# Antibody Fv substitutions against an XRE-family regulator

The target is an XRE-family DNA-binding transcriptional regulator from Paenibacillaceae, possibly a single domain of it.

Target sequence: MLIWMLRSLMADRGIWSGAELARLLEERAGYRLSAPSISALLTQQPRQMKADTLDALCTALDCTPGELWRHTPRGQAEGA

Starting Fv, numbered sequentially along each chain: VH: QVQLQQSDAELVKPGASVKISCKASGYRFTHILMHWVKQKPEQGLEWIGYINIGNGDTKYNEKFKGKATLTADKSSSTAYMQLNSLTSEDSAVYFCKMGASGYWGQGTTLTVSS VL: DIVMTQSQKFMSTSLGNRVSVTCKASQNIGYGVAWFQQKPGQSPKTLIYSATILFSGVPDRFTGSGSGTDFTLTINNVQSEDLAEYFCQQYLKPPLTFGGGTKLEIK

A model of the two together, with the target as the first chain:
Amino acid sequence: MLIWMLRSLMADRGIWSGAELARLLEERAGYRLSAPSISALLTQQPRQMKADTLDALCTALDCTPGELWRHTPRGQAEGA
Amino acid sequence: QVQLQQSDAELVKPGASVKISCKASGYRFTHILMHWVKQKPEQGLEWIGYINIGNGDTKYNEKFKGKATLTADKSSSTAYMQLNSLTSEDSAVYFCKMGASGYWGQGTTLTVSS
Amino acid sequence: DIVMTQSQKFMSTSLGNRVSVTCKASQNIGYGVAWFQQKPGQSPKTLIYSATILFSGVPDRFTGSGSGTDFTLTINNVQSEDLAEYFCQQYLKPPLTFGGGTKLEIK
Repeated sequence: MLIWMLRSLMADRGIWSGAELARLLEERAGYRLSAPSISALLTQQPRQMKADTLDALCTALDCTPGELWRHTPRGQAEGA
Repeated sequence: QVQLQQSDAELVKPGASVKISCKASGYRFTHILMHWVKQKPEQGLEWIGYINIGNGDTKYNEKFKGKATLTADKSSSTAYMQLNSLTSEDSAVYFCKMGASGYWGQGTTLTVSS
Repeated sequence: DIVMTQSQKFMSTSLGNRVSVTCKASQNIGYGVAWFQQKPGQSPKTLIYSATILFSGVPDRFTGSGSGTDFTLTINNVQSEDLAEYFCQQYLKPPLTFGGGTKLEIK
């Protein structure tokens, strides 16, 4: 099972809005996402994403892909 | 192996100020927030605010603006909270906490007594 | 401000049972919930973050579930050391806010 950790990583870093995230993506990764794309990342778990988007998010947040997409092996995610 | 070590308990008089420290070890600091939390006996937990130790940015719960001042020393990995104009309502245990989901300090008991 | 409500202030159970502590947010917070355990005279300890992810060193008999507004901490096979107060907290949006707590007693 994959869990989308974007909002948690943002919270740990004091990033509370899509506008702040967009600014960091541009400043730290040279990467631009539309406001609707940012909003989608904040409100839902992506079903797919470009490698460049993943790289830019990890760069902007100073995190690894595994921190952004938390994997729990199937059969171990009990309690739901 | 993240460890947060807070300064010792304080007994102070009304009207005084106090500065509580929280020294962090065992991790990389520059992007993770240090939060401060108040707990009075038999009461819930209240978020005071945070500081980004790396750049000094702060955010405060409106309830604690003017009461609490958060600072940090990046070179020593230490966050500070100063509480001003102390009253008996400020008597509590104060915790530092690393990150939103993170590690807790051991707490610093503040007693304000006339 | 986002209000976190733990409607059960006290709960009683027996050793080996399953118990569930609930927490309700006043608005949708996705997975932005942590659960803490606090024993008398101790600092809180993080059990769960991101609603479902077990914090390092926490026994796997603790599980978290829910998203949006309704969240549950479940303790399976309750042990005597689980006698504590349990708090939820939202960390999606400042001001960060805590639930009022649920004290677990073991009979």

All structures and effects come from computational prediction, and none has been confirmed by experiment.

## VH R28L and A100R

VH R28 grazes target D62, and the backbone of VH A100 hydrogen-bonds to target D12. The mutant is predicted to bind worse than its parent, the starting Fv. VH L28 makes no lasting contact, while VH R100 keeps the backbone bond, salt-bridges to D12 and meets target S8. These gains do not explain the decline.

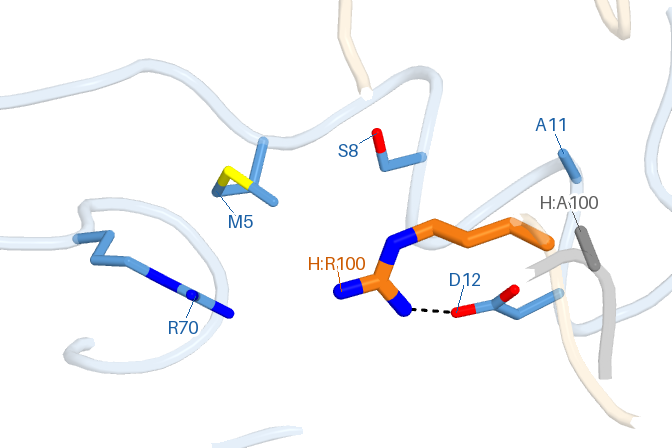
VH A100R near target S8, A11 and D12, with the old side chain gray, the new one orange and target residues blue. Only one of the repeated predictions is pictured each time, with dashes for its possible hydrogen bonds; the discussion ignores those that don't recur across predictions.

## VH K59D and VL I53D

VH K59 brushes target W16, and VL I53 rests against target I3, M5 and R70. The substitutions are predicted to destabilize the complex. The Fv moves, both aspartates abandon those partners, and VL Y49 loses its hydrogen bond to R70. A charge is probably ill suited to the greasy I3–M5 patch.

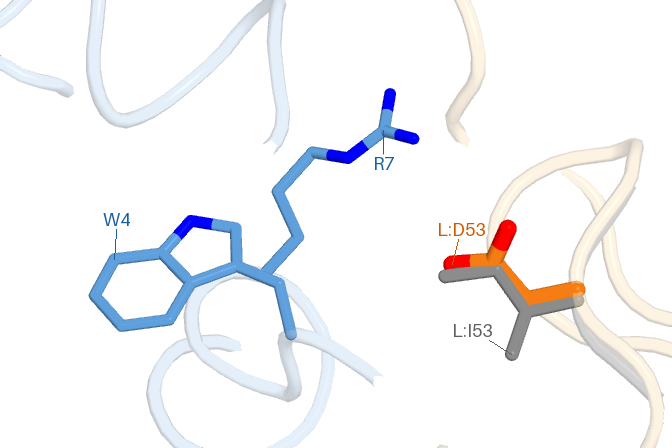
VL I53D near target W4 and R7, with the parent superimposed on the new pose.

## VH Y50D and VL P94K

Both original residues lie against target W16, and VH Y50 also hydrogen-bonds to it. Predicted binding is far worse, and no reliable binding mode emerges. Flanking an indole ring with charges plausibly removes its nonpolar cover.

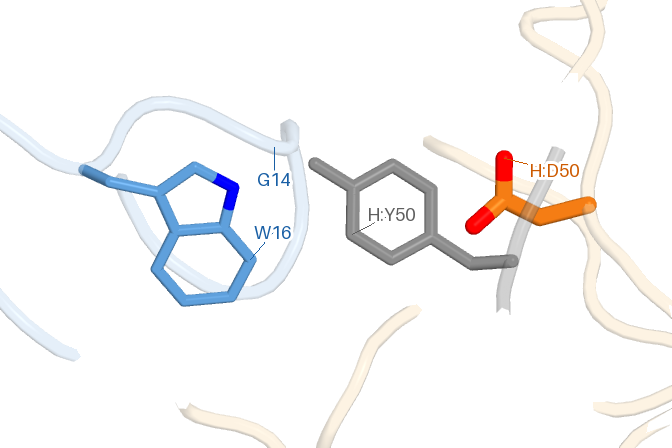
VH Y50D beside target G14 and W16.

## VL Y91V and K93L

VL Y91 covers target S8 and A11 and hydrogen-bonds to S8, while VL K93 skims target W16. Predicted binding is essentially unchanged, and the parent stays. Both replacements make only glancing contacts, so the tyrosine's interactions appear dispensable in this combination.

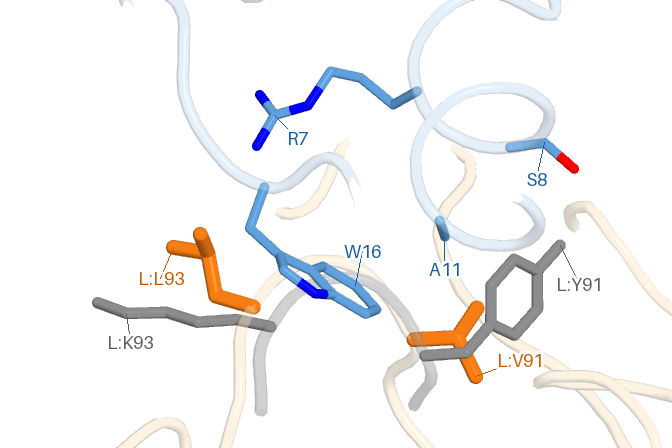
VL Y91V and K93L with target R7, S8, A11 and W16.

## VH K59Y and VL Y49F

VH K59 borders target W16, and framework residue VL Y49 contacts target M5 and hydrogen-bonds to target R70. The mutant is predicted to bind much as the parent does and is not kept. VH Y59 has no regular partner, while VL F49 lies against M5 and target S8. The ring may matter more than its hydroxyl.

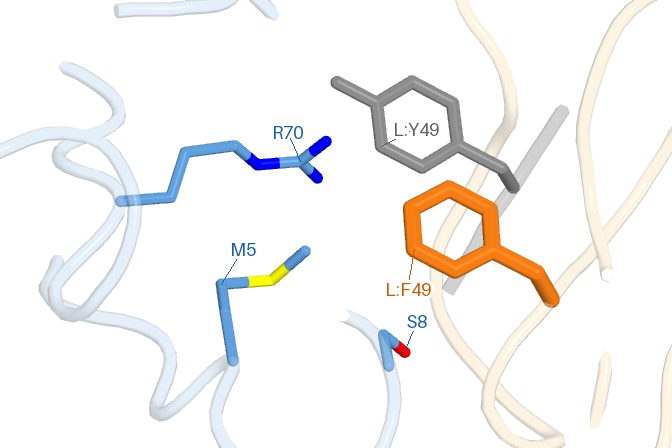
VL Y49F with target M5, S8 and R70.

## VH R28K, VH L33F and VL K93R

VH L33 nestles against target D12 and R13, whereas VH R28 and VL K93 only graze target D62 and W16, respectively. The trio is predicted to destabilize the complex severely, leaving no credible docked structure. Phenylalanine may crowd the leucine's site, though its effect is not isolated.

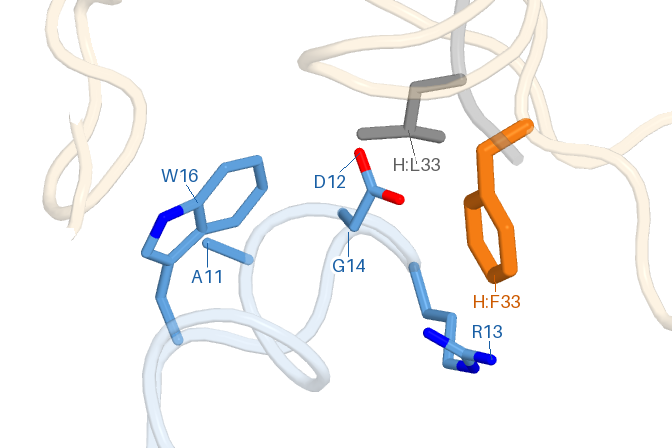
VH L33F among target A11, D12, R13, G14 and W16.

## VH I32N and VL P94M

VH I32 has no consistent partner, and VL P94 leans on target W16. Predicted stability hardly changes, so the parent stands. VL M94 still meets W16, as suits a nonpolar chain. The Fv resettles, gaining hydrogen bonds to target D12 and D62 that may offset the contacts VL Y91 loses with target S8.

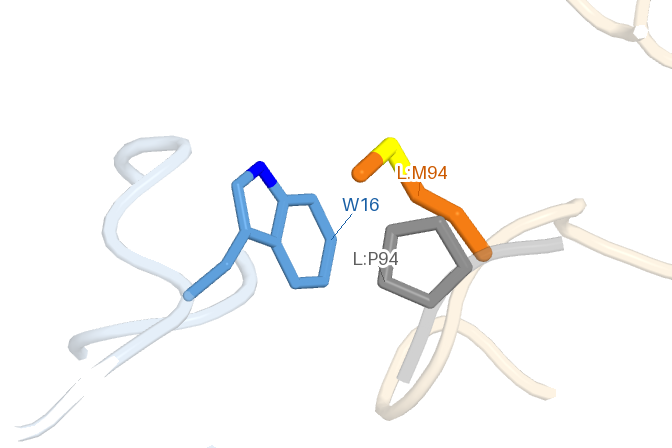
VL P94M beside target W16.

## VH H31I and VL K93Q

VH H31 lies along target R13 and hydrogen-bonds to it, while VL K93 skims target W16. This mutant is predicted to bind better and becomes the parent. VH I31 contacts target D62 instead, VL Q93 remains peripheral, and VH A100 gains target A11. Better packing or less positive charge near a basic target could be responsible.

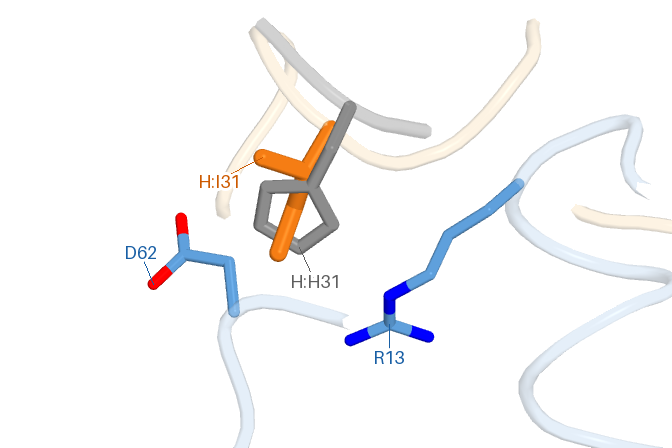
VH H31I with target R13 and D62.

## VL Y49V and L92E

VL Y49 engages target M5 and R70, and VL L92 now only brushes target R7 and W16. The pair is predicted to bind worse. VL E92 salt-bridges to R7, but VL V49 loses both partners. Since phenylalanine was tolerated at VL 49, valine is probably too short to reach M5.

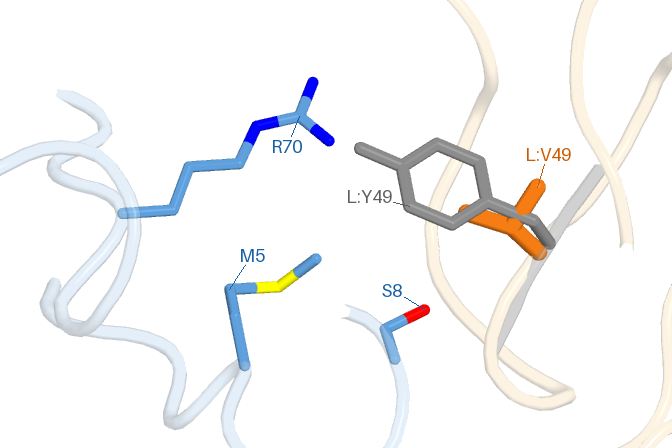
VL Y49V with target M5, S8 and R70.

## VL Y91T and P94W

VL Y91 sits over target S8 and A11, and VL P94 against target W16. Strong destabilization is predicted, and the complex cannot be modelled reliably. Valine, similar in size to threonine, was tolerated at VL 91, which casts suspicion on tryptophan's bulk without ruling out threonine's polarity.

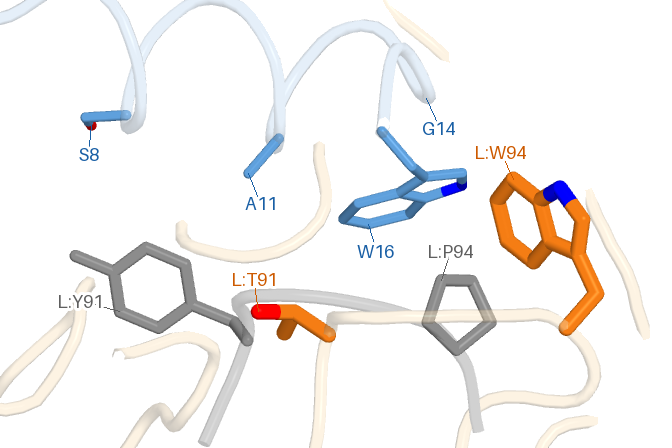
VL Y91T and P94W with target S8, A11, G14 and W16.

## VH S101D, VL Y91L and VL L92M

VH S101 grazes target D12, VL Y91 engages target S8 and A11, and VL L92 skims target R7 and W16. Binding is predicted to be worse. VL M92 settles against R7, but VL L91 gives up the tyrosine's close contacts. VH D101 hydrogen-bonds to S8 yet lies near D12, where like charges probably repel.

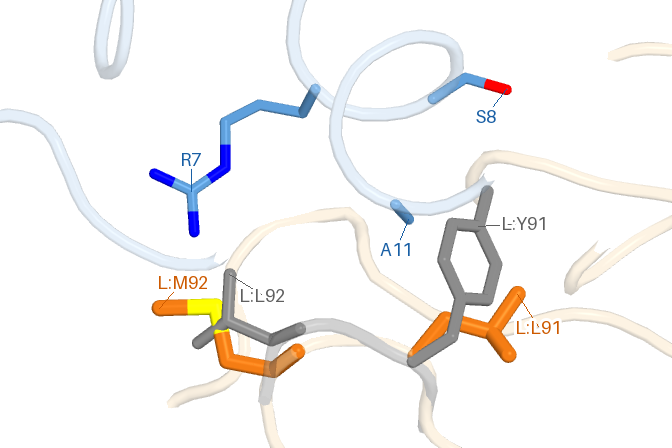
VL Y91L and L92M with target R7, S8 and A11.

## VH I53L, VL G32L and VL T52V

None of these original residues consistently reaches the target. The substitutions are predicted to stabilize the complex, and all three are carried forward. As the Fv repositions, VL L32 meets target R7 and S8, VL V52 brushes target I3 and Q76, and VH L53 stays clear. Leucine plausibly fills space that glycine left empty against the target helix, although its share is not isolated.

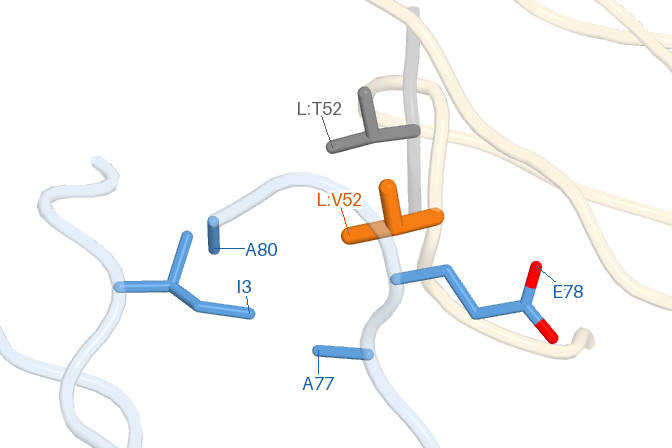
VL T52V with target I3, A77, E78 and A80.

## VL L92M and P94L

VL L92 lightly contacts target R7 and W16, and VL P94 abuts W16. The predicted effect is negligible, and neither substitution is kept. VL M92 lies against R7, and VL L94 preserves the W16 contact, apparently exchanging one adequate nonpolar surface for another.

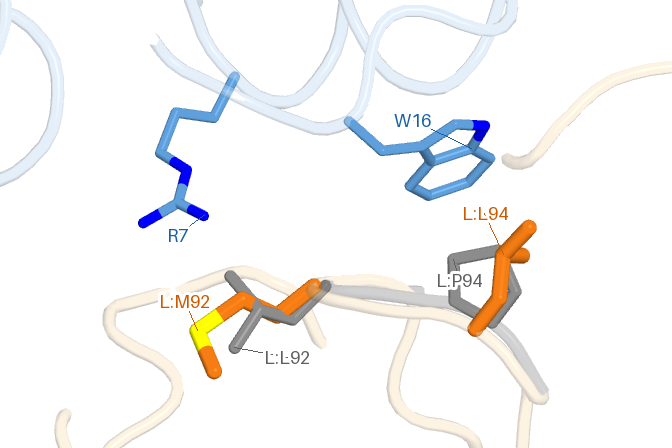
VL L92M and P94L with target R7 and W16.

## VL G30L and Y31N

Neither CDR-L1 residue has a persistent target partner. The mutant is predicted to bind better and replaces the parent. VL L30 approaches target R7, L42 and T43, while VL N31 skirts target I3 and W4. The interface may benefit from a wider rim, but such light contacts are only a partial explanation.

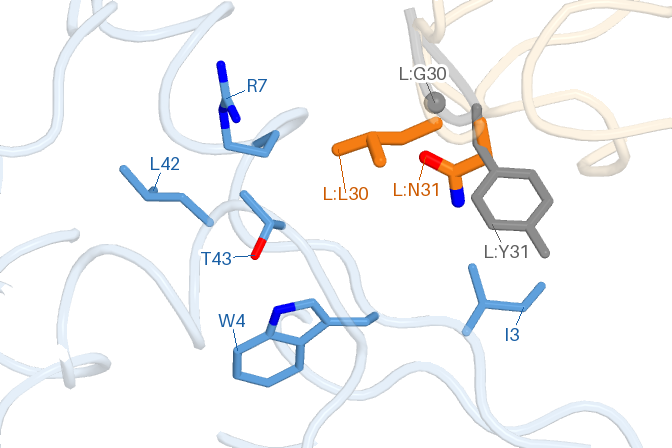
VL Y31N and G30L with target I3, W4, R7, L42 and T43.

## VH Y50E and VL S50K

VH Y50 contacts and hydrogen-bonds to target W16, and VL S50 touches target M5. Together the substitutions are predicted to destabilize the complex. VH E50 keeps both W16 interactions, while VL K50 contacts target I3 and M5 and bonds to the target W4 backbone. VL L32 loses target S8. Stripping water from two new charges may cost more than their contacts return.

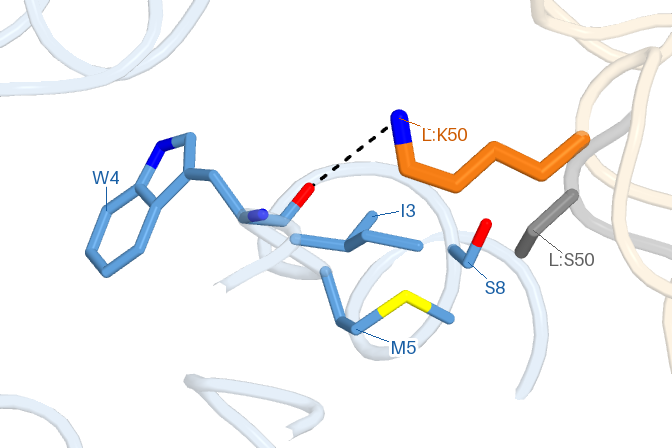
VL S50K with target I3, W4, M5 and S8.

## VH L33I, VH Y50D and VL Y91E

VH L33 rests on target D12 and R13, VH Y50 on target W16, and VL Y91 on target S8. This mutant is predicted to bind far worse. VH I33 trades D12 for target G14, VH D50 loses W16, and VL E91 makes only faint contacts. Every mutant with an acid at VH 50 has declined, suggesting that W16 prefers an aromatic neighbor.

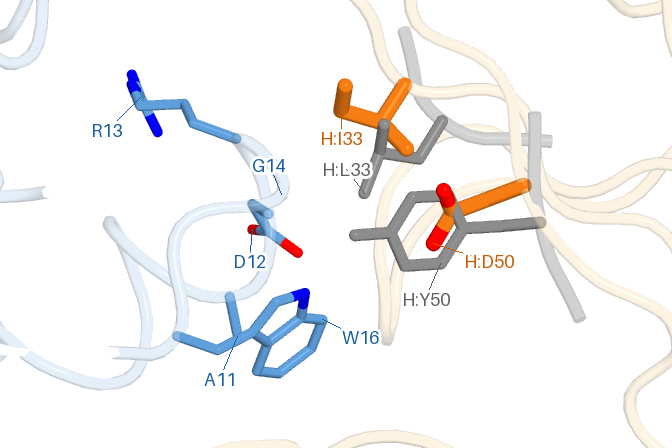
VH L33I and Y50D with target A11, D12, R13, G14 and W16.

## VH R28S, VL F55A and VL P94L

VH R28 now salt-bridges to target E67, VL F55 has no regular partner, and VL P94 adjoins target W16. Predicted binding stays level, and the parent is retained. VL L94 maintains the W16 contact, while VH S28 and VL A55 stand clear. The lost salt bridge seems to contribute little.

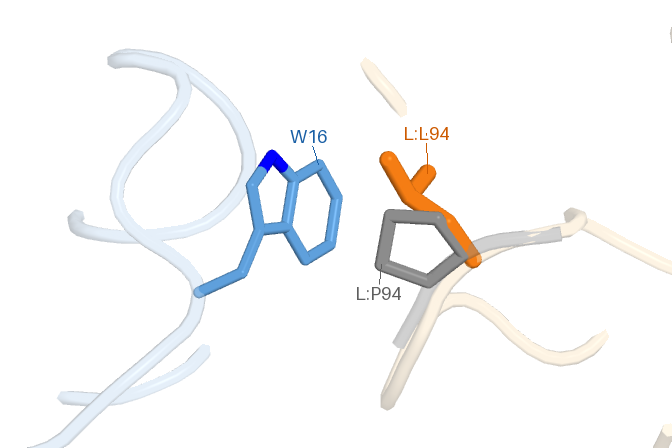
VL P94L beside target W16.

## VH I32P and VL S50H

VH I32 grazes target D12, and VL S50 touches target M5. The pair is predicted to stabilize the complex and is adopted. VH P32 remains marginal. VL H50 keeps M5 and hydrogen-bonds to target S8 and the target W4 backbone, while VL Y91 regains its S8 bond and target A11 contact. Unlike lysine, histidine can make such bonds uncharged, which may explain the benefit, though proline could also help by stiffening CDR-H1.

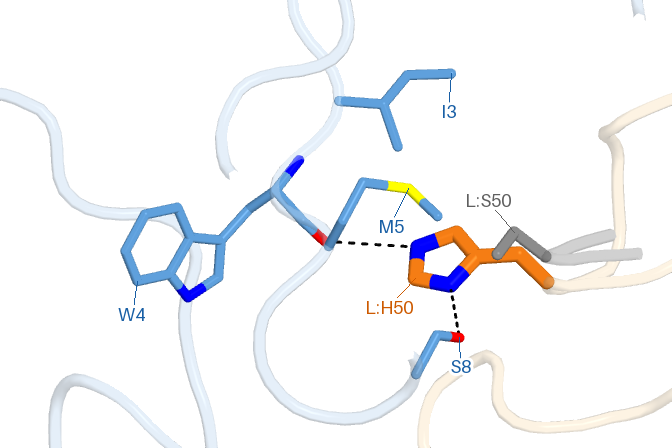
VL S50H with target I3, W4, M5 and S8.

## The resulting Fv

The best design carries VH H31I, I32P and I53L with VL G30L, Y31N, G32L, S50H, T52V and K93Q. Its interface is modelled with confidence, and it is predicted to bind far better than the starting Fv.

Final sequence: VH: QVQLQQSDAELVKPGASVKISCKASGYRFTIPLMHWVKQKPEQGLEWIGYINLGNGDTKYNEKFKGKATLTADKSSSTAYMQLNSLTSEDSAVYFCKMGASGYWGQGTTLTVSS VL: DIVMTQSQKFMSTSLGNRVSVTCKASQNILNLVAWFQQKPGQSPKTLIYHAVILFSGVPDRFTGSGSGTDFTLTINNVQSEDLAEYFCQQYLQPPLTFGGGTKLEIK

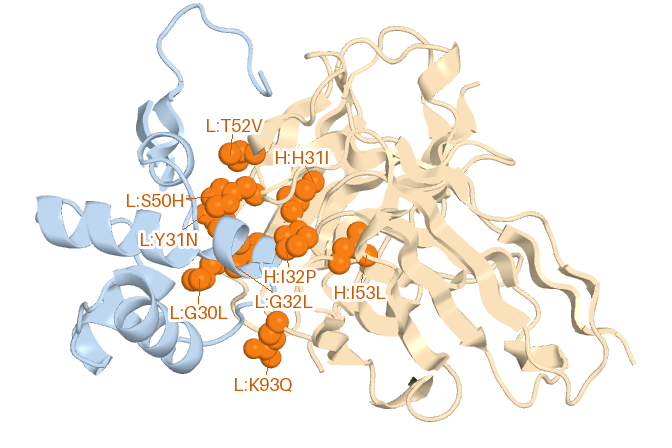
The final complex, with the target pale blue, the Fv pale orange and side chains that differ from the start as orange spheres.

## What the predictions favor

Around target W16, the predictions favor tyrosine at VH 50, with nonpolar support from VL L96 and a moderately sized residue at VL 94, such as proline, leucine or methionine. Along the target helix, they favor VL L32 against R7 and S8, VH L33 against D12 and R13, and the VH A100 backbone bonded to D12. VL Y91 covers S8 and A11, although valine was tolerated once.

Near target I3, W4 and M5, the preferred set is an aromatic ring at VL 49, histidine at VL 50 and hydrophobic isoleucine at VL 53. VL L30 extends the rim to target T43.

Because substitutions came in groups, the cautions are inferences. The predictions disfavor acids at VH 50, lysine or tryptophan at VL 94, new charges near target M5, an acid beside target D12, and replacing VH L33. Mutants that added salt bridges to target D12 or R7 still lost ground, so close packing and uncharged hydrogen bonds look like the more promising route.